# Substitutions in a nanobody against a recombinase catalytic domain

The target was a resolvase/invertase-type recombinase catalytic domain-containing protein from Eubacteriales.

Target sequence: MSRCCIYCRIGGTANEPNQIAMNSQLEMLRKAAEDLGLTVVAEVTVFESGTDLQRQSIKTLIRDGKHGVYDCVLIVDPSSLLRSAEGCTLIGQKLNRHGIRVYTPQGKIQLAPPHAFFYSRYHKEGENDFGPGK

Starting nanobody, numbered sequentially: QVQLVESGGGLVQAGGSLRLSCAASGFTFEIIKMRWYRQAPGKEREWVAAITTDDGDTYYADSVKGRFTISRDNAKNTVYLQMNSLKPEDTAVYYCNVRVREGEYDFEDYWGQGTQVTVSA

This is the structural model for those sequences.
């Protein structure tokens, strides 16, 4: 059974509307973990900008994944990690290096390769940069 | 065929020590982490310790820090757990786990059958 870390991020401050949004996101992800057969072993909830790659919560997430505290990360969508496609790819590469799968409520996802130009040089035509997931 | 074989469990008095071993064989894909987990009756399986194969870094659950030491012998693909200052709450079945990269984005966990550790008061 895959042991997962739920990661929730709401941009802005911890005010009442944002707390409500955080609680809603967290409840949805708990249900998604159950539906996906994932065992929740950690929940990370942060009120942080989605544009800062140097966030402590991301550094801790990657470190704990490397350590084996959890085996996968469950997020609403990739923008939870970072609001830039290039930044999400970098975070995803670090998680992948340490053997950490990424899930959304819809199932496993693979974060995009670094750049389509570089990806096309190393992959055959017809192989998706998001791959079939196996 | 891939195999994980744990050994070294048993009955020990509180304050005592045990050393668990897990021999991994038959793996053709890269093992990226070797870990120990434990499961007490009626509880969920919990992570205890890990060692990464690329740099040998070790990590521990708070409940065992300072008492347990994970180590490995790369030549034999064997991981060990030295358990000192054992407490009754350490009583559990201990499982060896390896996480294996089987493709660029593909990972599999392999589990041993477990070895019982019982710590009497």
């Amino acid at each position: 059974m895959s042991r997962c870390c739920i990661y929730c991020r709401i941009g802005g401050t911890a005010n009442e509307p944002n707390q409500i949004a955080m609680n809603s996101q967290l409840e949805m992800l708990r249900k998604a973990a159950e539906d996906l057969g994932l065992t929740v072993v950690a929940e990370v909830t942060v009120f942080e900008s989605g544009t800062d790659l140097q966030r402590q919560s991301i550094k801790t997430l990657i470190r704990d994944g490397k350590h084996g505290v959890y085996d996968c990360v469950l997020i609403v969508d990739p923008s939870s990690l970072l609001r830039s496609a290039e930044g999400c790819t970098l975070i995803g590469q670090k998680l992948n290096r340490h053997g950490i799968r990424v899930y959304t409520p819809q199932g496993k996802i693979q974060l995009a390769p670094p750049h389509a130009f570089f990806y096309s040089r190393y992959h055959k035509e017809g192989e998706n940069d998001f791959g079939p997931g196996k | 065929q891939v195999q994980l074989v744990e050994s070294g469990g048993g009955l020990v008095q509180a304050g005592g020590s045990l050393r668990l071993s897990c021999a991994a064989s038959g793996f053709t894909f890269e093992i990226i982490k070797m870990r120990w987990y434990r499961q007490a009756p009626g509880k969920e399986r919990e992570w205890v310790a890990a060692i990464t194969t690329d740099d040998g870094d070790t990590y521990y659950a708070d409940s065992v820090k300072g008492r347990f030491t994970i180590s490995r012998d790369n030549a034999k693909n064997t991981v060990y757990l030295q358990m000192n200052s054992l407490k009754p709450e350490d009583t559990a079945v201990y499982y060896c786990n390896v996480r294996v990269r089987e493709g660029e984005y593909d990972f599999e966990d392999y589990w041993g059958q477990g070895t019982q550790v019982t710590v009497s008061a």

All structures and binding outcomes here were computed, not measured.

## Round 1: D54E

Binder D54, in CDR2, only grazed target R97. Consider D54E, which improved predicted binding and became the baseline. E54 formed a salt bridge with R97, probably because its extra methylene brought the carboxylate within reach.

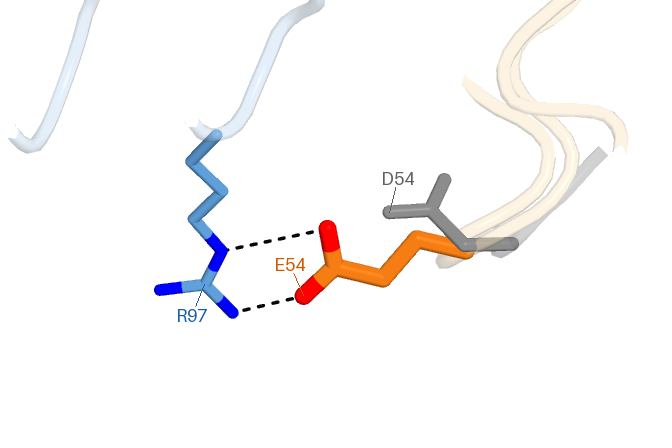
D54E beside target R97, with the old side chain gray, the new one orange and the target blue. These views use one predicted model apiece and draw its polar contacts as dashes; a bond that most other predictions lack is treated as absent in the text.

## Round 2: Y105K+F107R

In CDR3, binder Y105 lay against target N96, Q110 and P114, and binder F107 against target N96 and G99. Y105K+F107R yielded a far looser predicted binder and was discarded. No reliable pose emerged. Trading two rings for flexible cations may have cost packing, though neither substitution was tested alone.

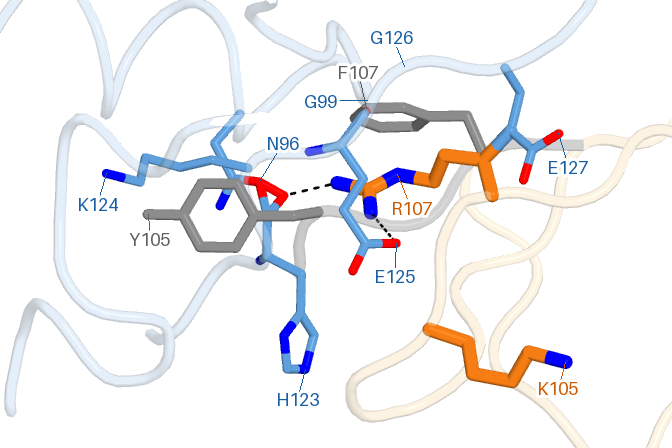
Y105K+F107R with target N96, G99 and H123 through E127.

## Round 3: D55K

Binder D55, in CDR2, formed a salt bridge with target K66. The outcome of D55K was a large loss of predicted binding, so D55 stayed. The variant could not be placed confidently; reversing the charge probably turned attraction to K66 into repulsion.

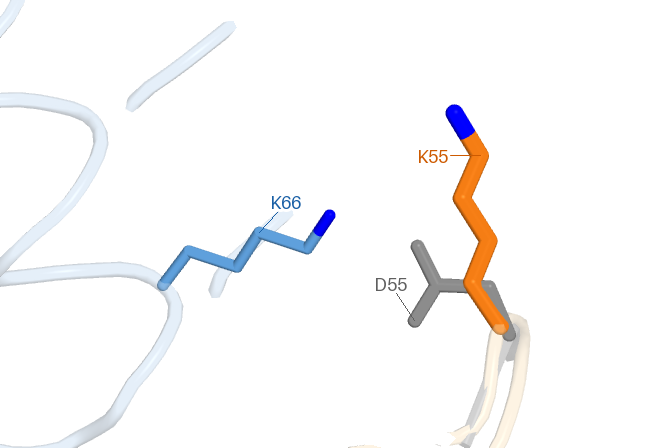
D55K laid onto the earlier pose, beside target K66.

## Round 4: I32Y+Y59N+Y105G

Binder I32, in CDR1, brushed target R97, H98 and G99, while CDR2's Y59 rested on target H67 and V69. Binder Y105 supplemented its packing with a hydrogen bond to the target's A112 backbone. With I32Y+Y59N+Y105G, the modelled grip was far worse, and the baseline stood. Without a dependable pose, the loss could not be traced to any one substitution.

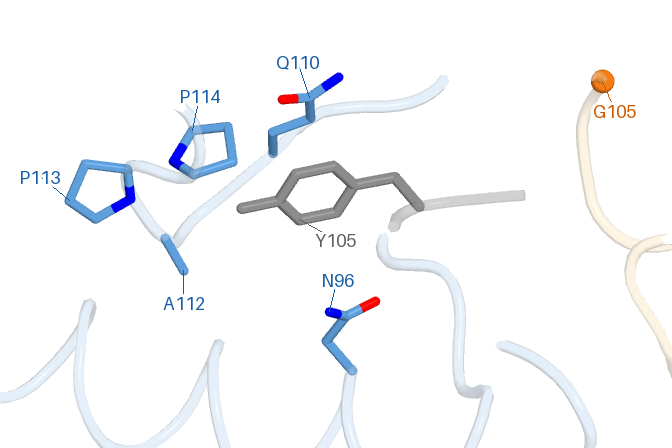
Y105G laid onto the earlier pose, near target N96, Q110, A112 and P114.

## Round 5: T58S+R99S+Y105W

Binder T58, in CDR2, had no steady contact, whereas CDR3's R99 hydrogen-bonded to the backbones of target D71 and G99. Binder Y105 lay against target N96, Q110 and P114. When evaluated, T58S+R99S+Y105W was predicted to bind far more weakly and was dropped. Its pose was uncertain. Serine's short reach or tryptophan's bulk could have contributed.

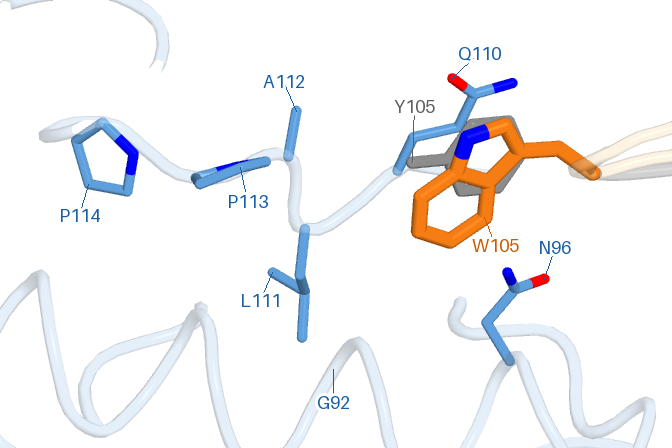
Y105W near target N96, Q110 and P114.

## Round 6: A50V+Y59N

In CDR2, binder A50 skimmed target H67, and binder Y59 covered target H67 and V69. Consider A50V+Y59N, which left predicted binding about the same and was not kept. Both new residues packed against H67, but binder R35 and Y37 lost hydrogen bonds, so gains and losses may have cancelled.

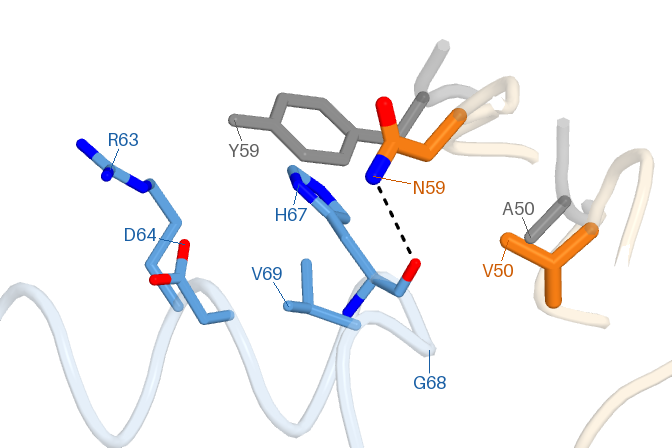
A50V+Y59N near target H67, G68 and V69.

## Round 7: I32L+Y105Q

Binder I32 lightly touched target R97 through G99, and binder Y105 still sat against target N96, Q110 and P114. Applying I32L+Y105Q yielded a tighter predicted binder, the new baseline. L32 remained peripheral, while Q105 hydrogen-bonded to target N96 and kept the Q110 packing. Pairing two amides plausibly helped, although leucine's contribution could not be separated.

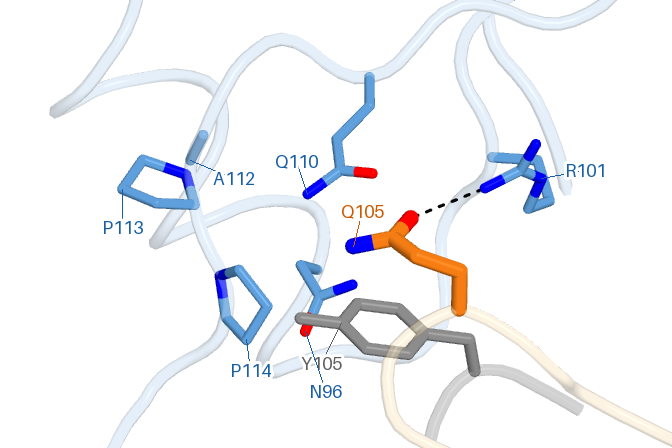
Y105Q near target N96, R101, Q110 and P114.

## Round 8: Y59G

Binder Y59 leaned on target H67 and V69. The outcome of Y59G was a gain in predicted binding, and it was carried forward. G59 scarcely reached H67, but the binder's framework residues Y37 and W47 gained hydrogen bonds to the backbones of target G68 and H67, respectively. Removing the side chain may have let this face settle closer, in a way asparagine had not allowed.

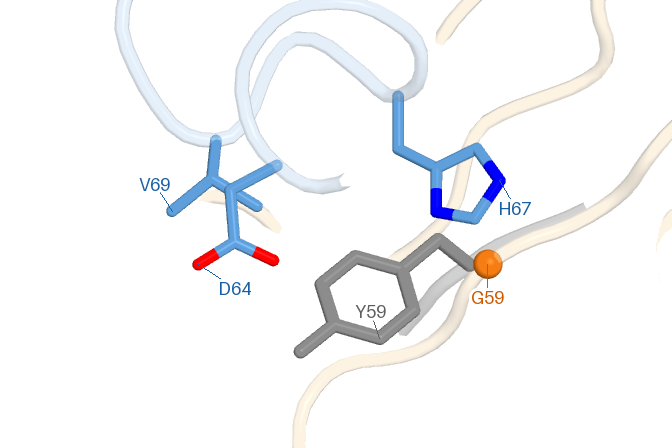
Y59G near target D64, H67 and V69.

## Round 9: R99L+E104R+Q105Y

In CDR3, binder R99 held target D71 and G99, binder E104 bonded through its backbone to target N96, and binder Q105 bonded to target N96 and R101. With R99L+E104R+Q105Y, the predicted grip was worse, and the baseline stood. R104 kept the backbone bond, but L99 and Y105 lacked their predecessors' hydrogen bonds, a likely source of the loss.

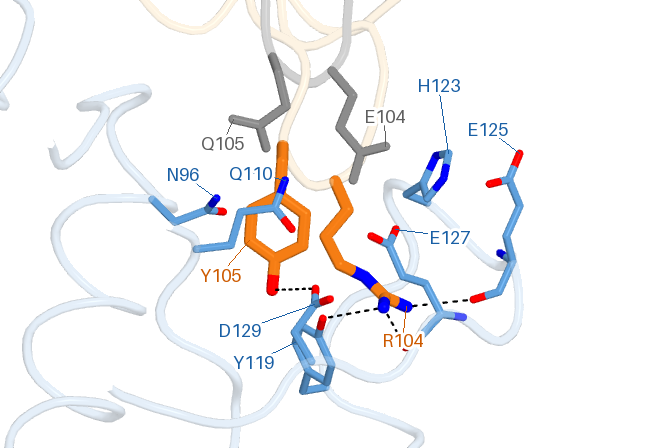
E104R+Q105Y with target N96, Q110, E125 and E127.

## Round 10: F107H

Binder F107 nestled against target N96 and G99. On evaluation, F107H was predicted to bind far more weakly and was rejected. H107 hydrogen-bonded to target N96 and R101, but binder R101 and Q105 lost hydrogen bonds to target N96. The polar ring may have competed with its neighbours where phenylalanine had simply packed.

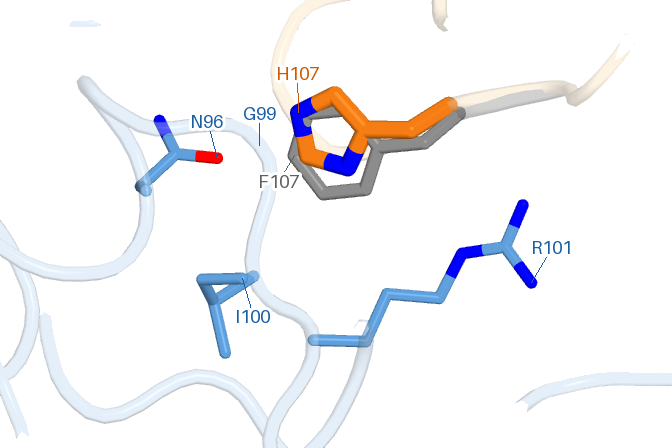
F107H near target N96, G99 and R101, with the old binder laid onto the new pose.

## Round 11: R35G

Binder R35, in CDR1, formed a salt bridge with target D71 and bonded to the target's G68 backbone, but sat near the target's positive R3. Consider R35G, which left predicted binding essentially unchanged and was not adopted. G35 made no steady contact, and binder K33 traded hydrogen bonds for packing. Relief from repulsion may have offset the lost attraction.

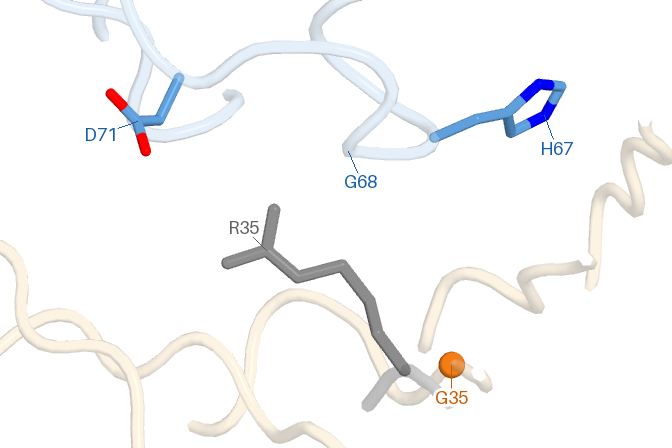
R35G near target H67, G68 and D71.

## Round 12: R35P

Binder R35 again started beside target R3, G68 and D71. R35P yielded a binder predicted to match the baseline, which was retained. P35 only brushed target H67 and G68, again suggesting that arginine's contacts brought little net benefit.

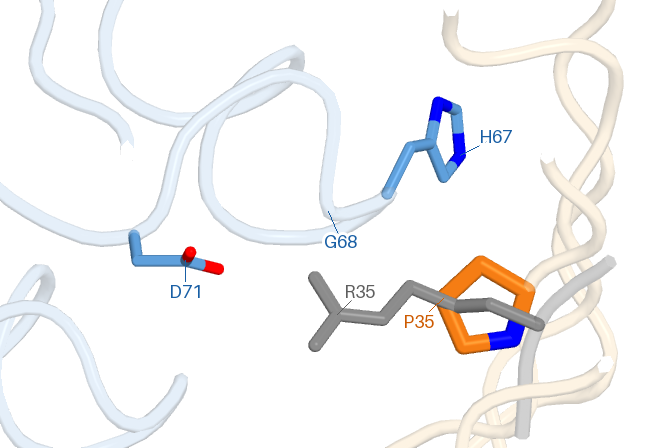
R35P near target H67, G68 and D71.

## Round 13: R35T+D57E

Binder R35 engaged target G68 and D71, while CDR2's D57 made a salt bridge with target K66 and a hydrogen bond to target H67. The outcome of R35T+D57E was a large predicted loss, and both were discarded. T35 had no steady contact, and E57 kept aspartate's interactions, so the contacts did not explain the drop. The earlier tolerance at position 35 cast suspicion on D57E without isolating it.

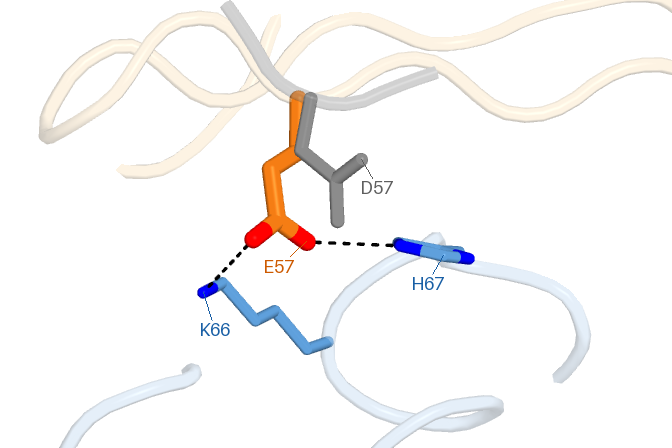
D57E beside target K66 and H67.

## Round 14: T52V+D106N+D109S

Binder T52, in CDR2, rested against target K66. In CDR3, D106 had no steady contact, and D109 sat near the target's like-charged D71. With T52V+D106N+D109S, the modelled grip was better, and all three entered the baseline. V52 still packed against K66, N106 stayed uninvolved, and S109 grazed D71. Removing acidic repulsion plausibly helped, as might valine's fit against lysine's hydrocarbon stem, but neither was tested separately.

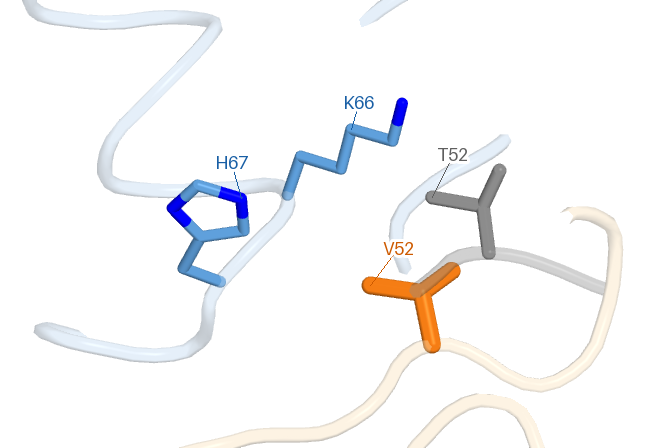
T52V beside target K66 and H67.

## Round 15: R99L+Q105Y

Binder R99 now had a salt bridge with target D71 alongside its hydrogen bonds, and binder Q105 bonded to target N96 and R101. Once evaluated, R99L+Q105Y was predicted to bind more weakly and was set aside. Y105 recovered its earlier packing and its bond to target A112, but L99 only skimmed target H98 and G99. Losing arginine's polar contacts probably mattered, although R99L was never tried without Q105Y.

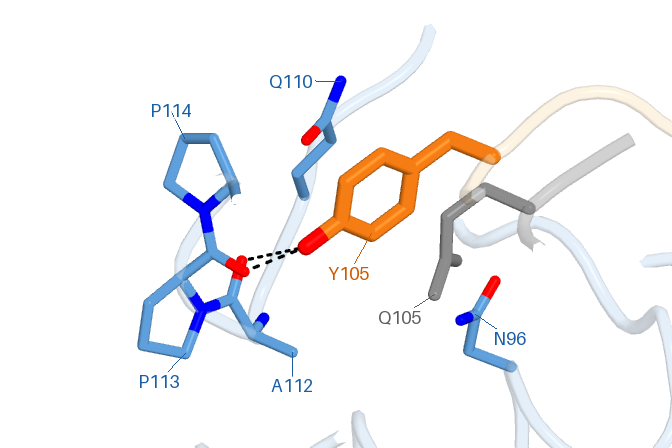
Q105Y near target N96, Q110, A112 and P114.

## The final design

The best design came from round 14 and carried I32L+T52V+D54E+Y59G+Y105Q+D106N+D109S. It was predicted to bind far better than the starting nanobody, with a confidently modelled interface.

Final sequence: QVQLVESGGGLVQAGGSLRLSCAASGFTFEILKMRWYRQAPGKEREWVAAIVTEDGDTGYADSVKGRFTISRDNAKNTVYLQMNSLKPEDTAVYYCNVRVREGEQNFESYWGQGTQVTVSA

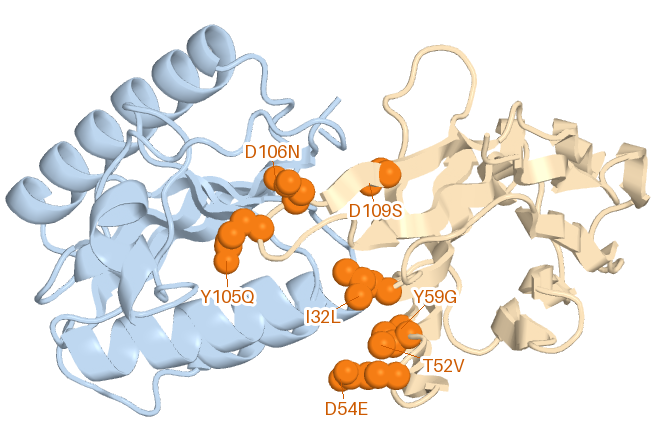
The final complex, with the target pale blue, the binder pale orange and the substituted side chains as orange spheres.

## What this target wants from a binder

The predictions favored acidic CDR2 residues facing the target's cations: E54 for target R97, and D55 and D57 for target K66. Nearby, they favored glycine at binder position 59, with binder K33, Y37 and W47 hydrogen-bonding to the target backbone from G65 to G68.

In CDR3, they favored arginine at 99 against target D71, and phenylalanine at 107 beside target N96, which binder R101 and Q105 held through hydrogen bonds. Glutamine at 105, valine at 52 and neutral serine at 109 were supported only in combinations. Binder position 35 tolerated glycine or proline despite arginine's apparently useful contacts.

The predictions most clearly disfavored lysine at binder position 55 and histidine at 107. Combinations that removed binder R99, put cations at both 105 and 107, or paired R35T with D57E also weakened predicted binding.